# Designing a minibinder against a Subtercola flagellar biosynthesis protein

The target is a flagellar biosynthesis protein from Subtercola, possibly just one domain of it.

Target sequence: MTLSALRSDALAATPNGFELRLGLPWIRSMPLSSVGELALTLDDTPVAVDITVGDRCVAPDHLADEPGWWFIQDRLVLAGHEHPLPGEHDVEVRFTLMVPYLQGGPGAPLALPFRIAGTLTPDAAAGVPTVSRDVA

The starting design is a 79-residue minibinder: SNILKGIYKLFMRFYKEEEGEDGEIDEEIYKKEFKKFLEDLADNLDEGIKFVFKEEDGDMIVRAYDSKGNLLNELILPN

The predicted pose of the binder on its target:
Amino acid sequence: MTLSALRSDALAATPNGFELRLGLPWIRSMPLSSVGELALTLDDTPVAVDITVGDRCVAPDHLADEPGWWFIQDRLVLAGHEHPLPGEHDVEVRFTLMVPYLQGGPGAPLALPFRIAGTLTPDAAAGVPTVSRDVA
Amino acid sequence: SNILKGIYKLFMRFYKEEEGEDGEIDEEIYKKEFKKFLEDLADNLDEGIKFVFKEEDGDMIVRAYDSKGNLLNELILPN
């Protein structure tokens, strides 16, 4: 099993900045409310992002209020206002995933601190076809 | 905190559901896939958790260490 959280086509330039599509690096679909402390660094600089959920923009600290799911095949859409220059960019996504059905300690569920990093070119062509959809 | 055992149980349920087969399954394939899964997981985690794999008398021994080298957990997968 291979967990591919950042495909080669994950980074896209948009009229208002950029989007980054993030796959769930876990073996089960998880509630959006399980995602905490989501943060993006672009070229070693922290950048502000919102999560696009269907027609809505959700701030990272408001994911805890979302009733929906991050399905294992789907991509979480992070949207920011920075306009990426052509060429390669270093991206780093950090978040905590709460896994309530696993114990992380006495009386506490497991919290997995993810750090997902990659070098991406905006609007790169997809290498392998995918049926992934955006989280909605 | 038996994190490795919990993760292994989740992995085995997921793997069996994905195959949809009722027959006997090659344990070497499952052990290899579990090893690859843990390596991929470790690459995506912020904390420097390291998984070490050792084969002993047909058993696969998995040990998890923190960034300071302390043993956190051990799992033995018998042959």
């Amino acid at each position: 099993m291979t967990l591919s959280a950042l495909r080669s086509d994950a980074l896209a330039a948009t009229p208002n900045g950029f989007e980054l599509r993030l796959g769930l690096p876990w073996i089960r679909s998880m509630p959006l409310s399980s995602v905490g402390e989501l943060a993006l660094t672009l070229d070693d600089t922290p950048v502000a992002v919102d999560i696009t959920v269907g027609d809505r923009c959700v701030a990272p600290d408001h994911l805890a209020d979302e009733p929906g799911w991050w399905f294992i095949q789907d991509r979480l859409v992070l949207a920011g206002h920075e306009h990426p220059l052509p060429g390669e960019h270093d991206v780093e996504v950090r978040f905590t995933l709460m896994v309530p059905y696993l114990q992380g300690g006495p009386g506490a569920p497991l919290a997995l601190p993810f750090r997902i990093a990659g070098t991406l070119t905006p609007d790169a062509a997809a290498g392998v076809p995918t049926v992934s959809r955006d989280v909605a | 905190s038996n994190i490795l055992k919990g993760i292994y149980k989740l992995f085995m349920r997921f793997y069996k559901e994905e195959e949809g087969e009722d027959g006997e399954i090659d344990e070497e394939i499952y052990k290899k896939e579990f090893k690859k899964f843990l390596e991929d997981l470790a690459d995506n985690l912020d904390e420097g958790i390291k998984f070490v794999f050792k084969e002993e008398d047909g058993d696969m021994i998995v040990r998890a260490y923190d960034s300071k080298g302390n043993l956190l957990n051990e799992l033995i997968l018998p042959n």

The site on the target comprises strand residues Arg94, Leu110 and Leu112 to Ile116, and loop residues Met1, Thr2, Pro25 to Arg28 and Tyr101 to Gly104. The binder meets it with two helices and the loop after the second. All structures and outcomes here are model predictions, and experiments might show otherwise.

Each variant is built on, and compared with, the best design so far, called the incumbent. Changes are always to the binder.

## 1. Positions 14 and 74

With glutamate in place of Phe14 and isoleucine in place of Glu74, predicted affinity rises. Phe14, in the first helix, packs against the target's Met1. Glutamate keeps that contact and adds a salt bridge to the target's Arg28, which is the likely gain, since strand position 74 makes no steady target contact either way. Both changes are carried forward.

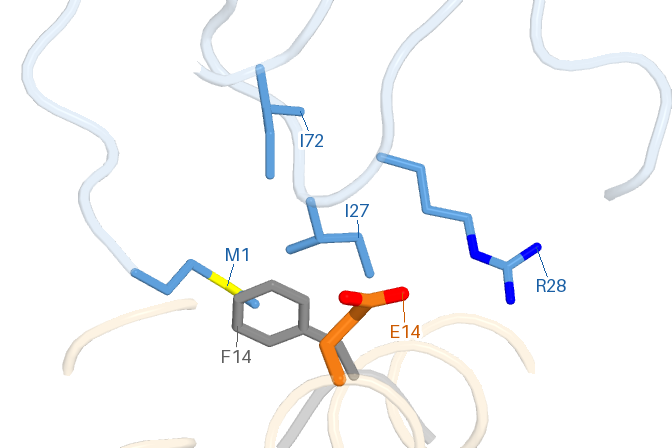
Glutamate in place of Phe14 near the target's Met1, Ile27 and Arg28, with the old side chain gray, the new one orange and target residues blue. The close-ups each come from a single predicted structure, whose polar contacts are dashed; the description keeps to bonds found in a majority of the models.

## 2. Positions 7 and 45

On this prediction, tyrosine in place of Ile7 and valine in place of Leu45 would make binding far weaker. Ile7 normally rests on the target's Trp26, and the loop's Leu45 on its Leu112, Pro113 and Phe114. The variant has no reliable docked structure. Valine may be too short, but the changes cannot be separated here.

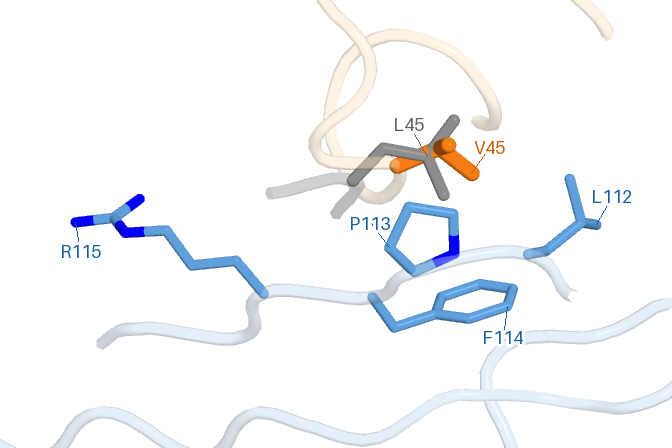
Valine in place of Leu45, with the target's Leu112 to Arg115.

## 3. Positions 11 and 14

Given tryptophan in place of Phe11 and tyrosine in place of Glu14, the model expects diminished binding. Either ring at 11 only grazes the target. Tyr14 still touches the target's Met1 but loses the salt bridge to Arg28, further suggesting that the charge matters.

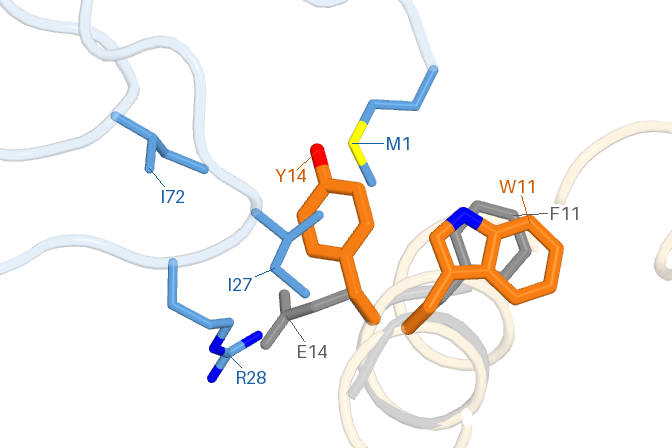
Tryptophan in place of Phe11 and tyrosine in place of Glu14, with the target's Met1, Ile27 and Arg28.

## 4. Position 45

With isoleucine in place of Leu45, predicted affinity stays about level. Equally large and hydrophobic, isoleucine covers the same target residues, Leu112 to Phe114, while contacts elsewhere are both gained and lost. The incumbent keeps leucine.

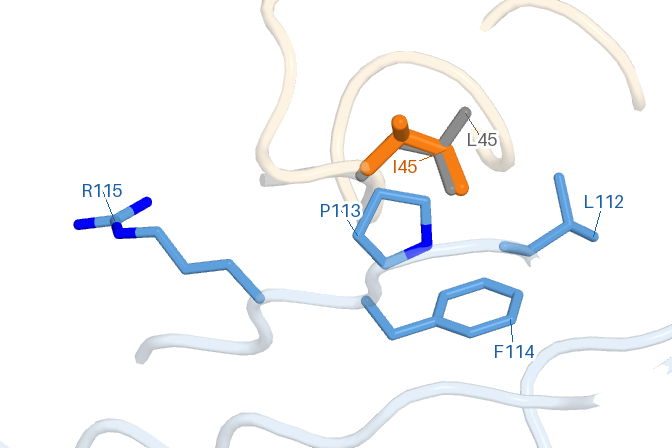
Isoleucine in place of Leu45, with the target's Leu112 to Arg115.

## 5. Positions 41 and 45

Alanine in place of Leu41 and phenylalanine in place of Leu45 would make predicted binding much weaker. Leu41, in the second helix, lies against the target's Trp26 and Phe114. Alanine may leave a gap there, and phenylalanine may crowd the adjoining patch, but the model cannot place this variant with confidence.

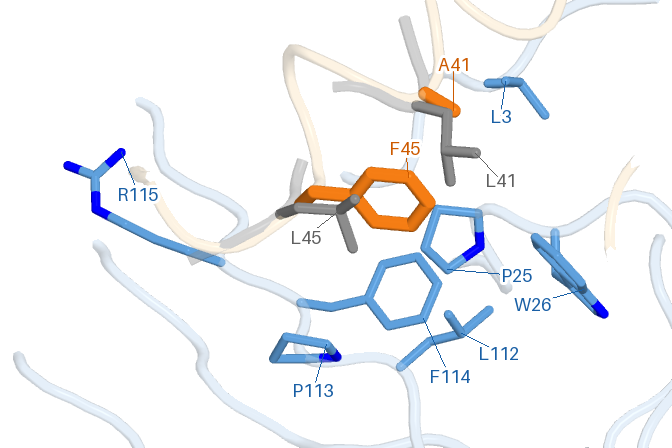
Alanine in place of Leu41 and phenylalanine in place of Leu45, with the target's Trp26 and Leu112 to Arg115.

## 6. Positions 44 and 46

Given aspartate in place of Asn44 and glycine in place of Asp46, the model expects greatly diminished binding. The original residues form backbone hydrogen bonds with the target's Arg115 and Pro113, respectively. Asn44 also touches its Pro25, Phe114 and Ile116, and Asp46 pairs with its Arg94. No dependable complex emerges, perhaps because charge meets a nonpolar patch while glycine loosens the loop.

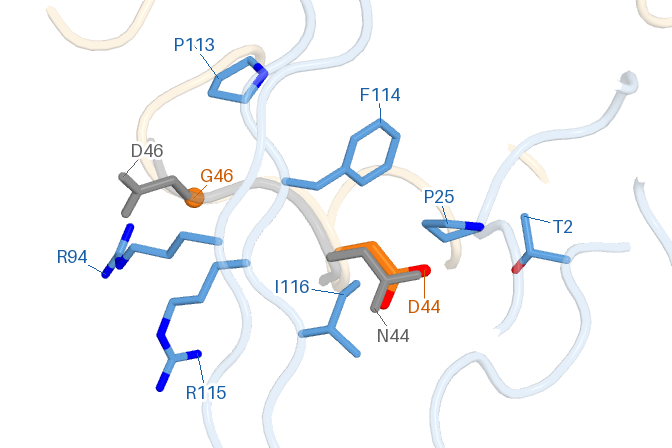
Aspartate in place of Asn44 and glycine in place of Asp46, with the target's Pro25, Arg94 and Pro113 to Ile116.

## 7. Positions 11 and 45

With leucine in place of Phe11 and histidine in place of Leu45, predicted affinity drops sharply. Docking is again uncertain. Phe11 only brushes the target's Ile27, so suspicion falls on putting polar histidine against the hydrophobic Leu112 to Phe114.

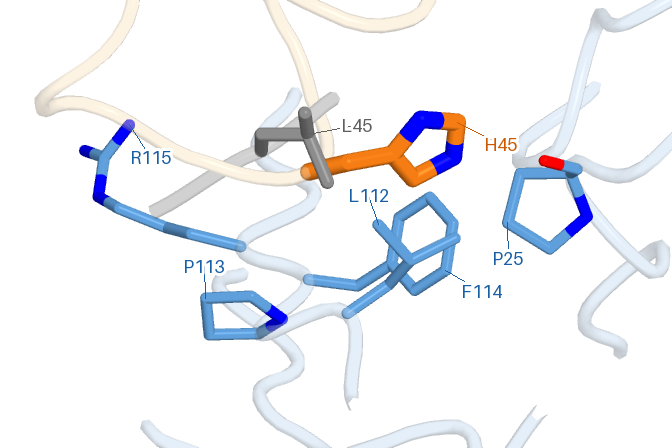
Histidine in place of Leu45, overlaid on the incumbent's pose, with the target's Leu112 to Arg115.

## 8. Positions 7 and 47

On this prediction, threonine in place of Ile7 and tyrosine in place of Glu47 would make binding far weaker. Smaller and more polar, threonine only skims the target's Trp26 and Leu102. Tyr47 gains packing on the target's Pro113, but the binder's Leu45 loses hold of Leu112 and Pro113. Either change could be responsible.

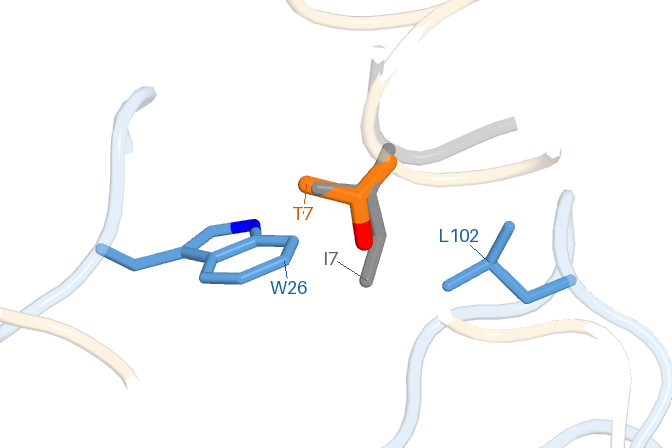
Threonine in place of Ile7, with the target's Trp26 and Leu102.

## 9. Positions 3 and 7

Given tyrosines in place of Ile3 and Ile7, the model expects essentially unaltered binding. These first-helix positions keep their contacts with the target's Leu110 and Trp26, and Tyr3 adds a hydrogen bond to its Gly104 backbone, for no net gain. Tolerance of Tyr7 here points toward Val45 as the trouble in variant 2. The incumbent stands.

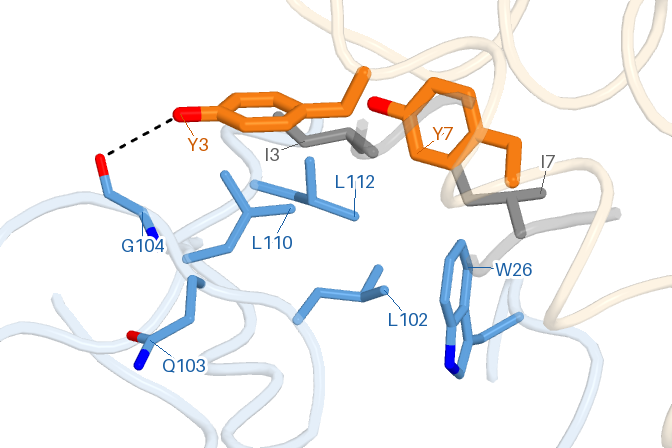
Tyrosines in place of Ile3 and Ile7, with the target's Trp26, Gly104 and Leu110.

## 10. Position 41

With phenylalanine in place of Leu41, predicted affinity goes up. The ring keeps leucine's contacts with the target's Trp26 and Phe114 and also reaches Leu112, apparently filling this hydrophobic surface better. This variant becomes the incumbent.

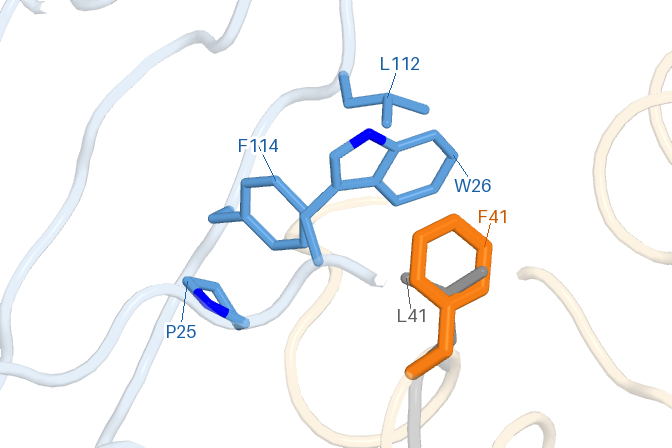
Phenylalanine in place of Leu41, with the target's Trp26, Leu112 and Phe114.

## 11. Position 40

Arginine in place of Asp40 would make predicted binding much weaker, leaving no credible bound structure. Asp40, in the second helix, has only a glancing contact with the target's Thr2, so the contacts do not explain the loss.

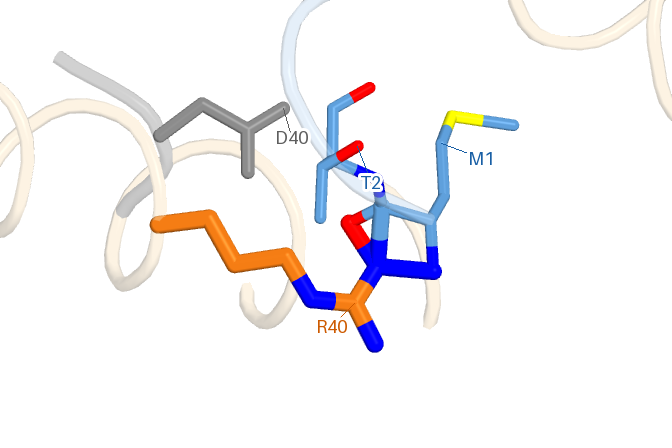
Arginine in place of Asp40, with the target's Met1 and Thr2.

## 12. Positions 15 and 41

Given isoleucine in place of Tyr15 and methionine in place of Phe41, the model expects diminished binding. Neither residue at 15 holds the target steadily. The slimmer methionine keeps the target's Trp26 but loses Leu112 and Phe114, the likelier cause.

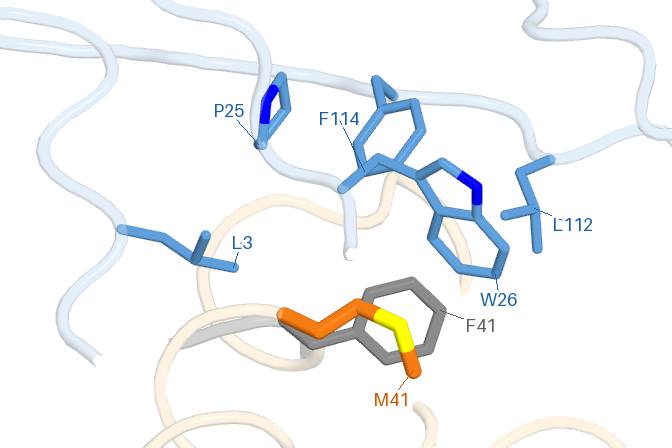
Methionine in place of Phe41, with the target's Trp26, Leu112 and Phe114.

## 13. Position 46

With glycine in place of Asp46, predicted affinity falls. The backbone hydrogen bond to the target's Pro113 survives, but the salt bridge to Arg94 and the packing on Pro113 and Arg115 disappear. The binder's Leu45 also slips off the target's Leu112. New hydrogen bonds elsewhere do not appear to compensate.

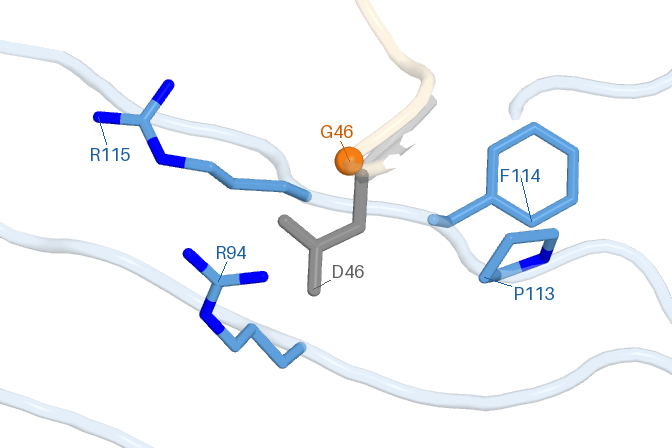
Glycine in place of Asp46, with the target's Arg94 and Pro113 to Arg115.

## 14. Positions 33 and 45

On this prediction, tyrosine in place of Glu33 and isoleucine in place of Leu45 would make binding weaker. Position 33, in the second helix, loses a faint contact with the target's Met1, and Ile45 misses its Pro113. Isoleucine was neutral before Phe41 arrived, so either the new neighbor or Tyr33 may make the difference.

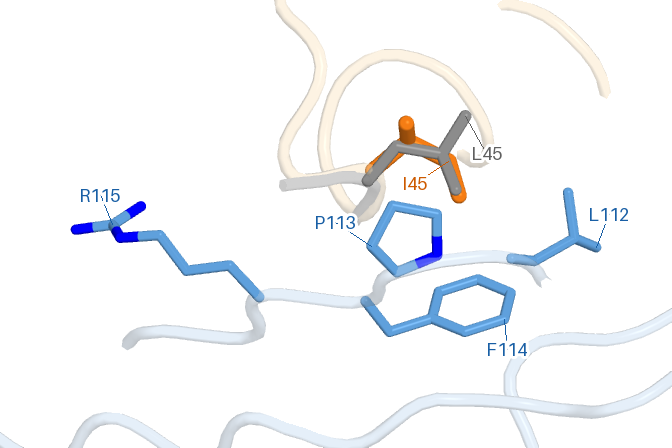
Isoleucine in place of Leu45, with the target's Leu112 to Arg115.

## 15. Positions 13 and 43

Given tryptophan in place of Arg13 and glutamate in place of Asp43, the model expects much the same binding. Tryptophan removes a positive charge near the target's Arg28 but finds no lasting contact, and either acid at 43 merely brushes its Arg115. Neither change is kept.

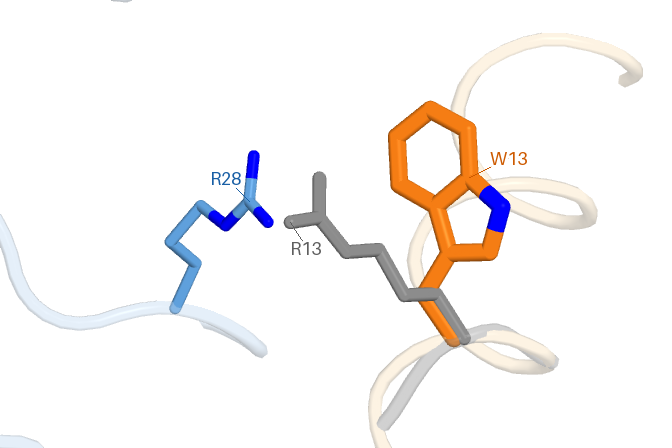
Tryptophan in place of Arg13, with the target's Arg28.

## 16. Position 33

With arginine in place of Glu33, predicted affinity is roughly flat. The light contact with the target's Met1 goes, and apparently counts for little. The incumbent stays.

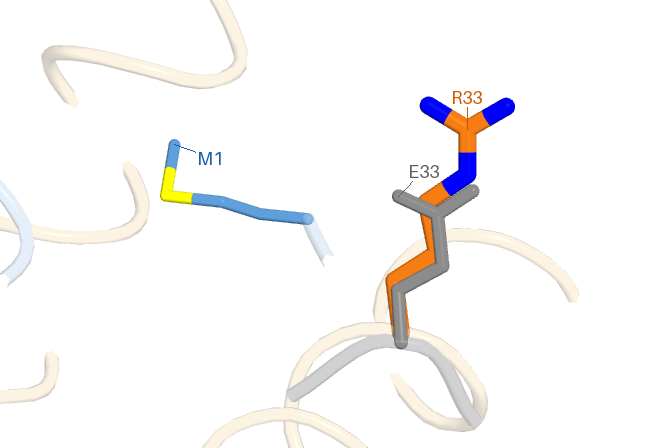
Arginine in place of Glu33, with the target's Met1.

## 17. Position 46

Serine in place of Asp46 would leave predicted binding about the same. Like glycine, it loses the salt bridge to the target's Arg94. However, it keeps the packing on Pro113 and Arg115 and adds a hydrogen bond to the Pro113 backbone. A small polar side chain thus seems sufficient without the charge, though the incumbent retains aspartate.

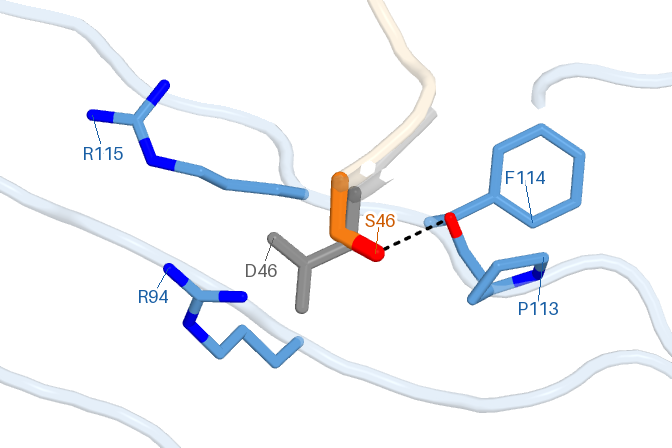
Serine in place of Asp46, with the target's Arg94 and Pro113 to Arg115.

## 18. Position 41

Given glutamate in place of Phe41, the model expects greatly diminished binding. It finds no convincing placement, probably because burying a charge against the target's Trp26, Leu112 and Phe114 is costly.

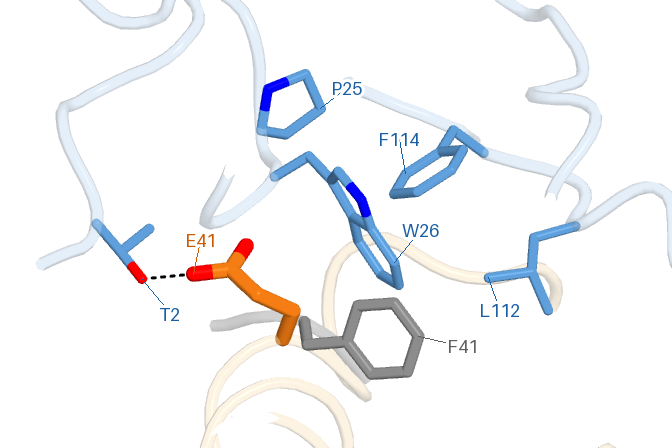
Glutamate in place of Phe41, with the target's Trp26, Leu112 and Phe114.

## 19. Positions 6 and 47

With glutamine in place of Gly6 and leucine in place of Glu47, predicted affinity rises. Gly6, in the first helix, hardly reaches the target's Leu102, whereas glutamine lies against it and hydrogen-bonds to the Gln103 backbone. Leu47 keeps the contact with the target's Pro113, and the binder's Leu10 and Phe37 newly meet its Trp26. Credit cannot be divided, and both changes are kept.

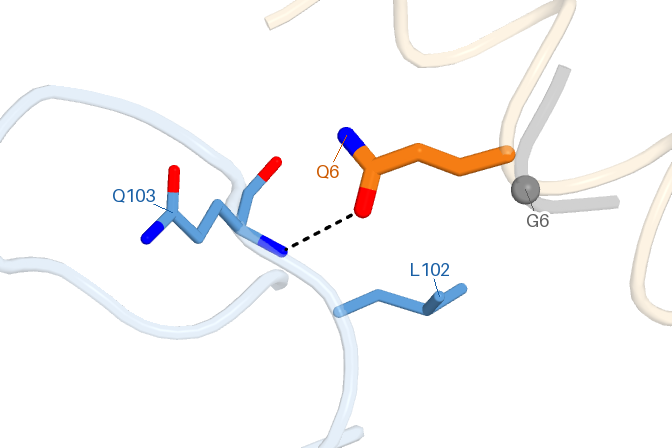
Glutamine in place of Gly6, with the target's Leu102 and Gln103.

## What this target wants from a binder

Variant 19 is the best design overall, with a confidently modeled interface and far better predicted binding than the start. It carries Gln6, Glu14, Phe41, Leu47 and Ile74.

Final sequence: SNILKQIYKLFMREYKEEEGEDGEIDEEIYKKEFKKFLEDFADNLDLGIKFVFKEEDGDMIVRAYDSKGNLLNILILPN

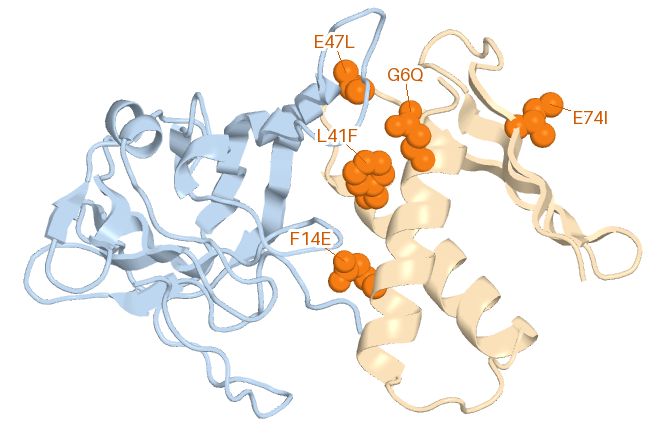
The final complex, with the target pale blue, the binder pale orange and side chains that differ from the start as orange spheres.

The predictions favor hydrophobic coverage of the target's Trp26 and Leu112 to Phe114. On the binder, that means phenylalanine at 41, leucine at 45 and a sizable hydrophobic side chain at 7, supported by Leu10 and Phe37. Asn44 and a small polar residue at 46, aspartate or serine, hold the backbone against the target's strand. Glutamate at 14 complements the target's Arg28, and glutamine at 6 reaches its Gln103 backbone, although both arrive with partner changes.

The predictions disfavor a charge at 41, arginine at 40 and glycine at 46. Less certainly, because they are tested only in pairs, they also argue against alanine or methionine at 41, threonine at 7, aspartate at 44, and valine, phenylalanine or histidine at 45.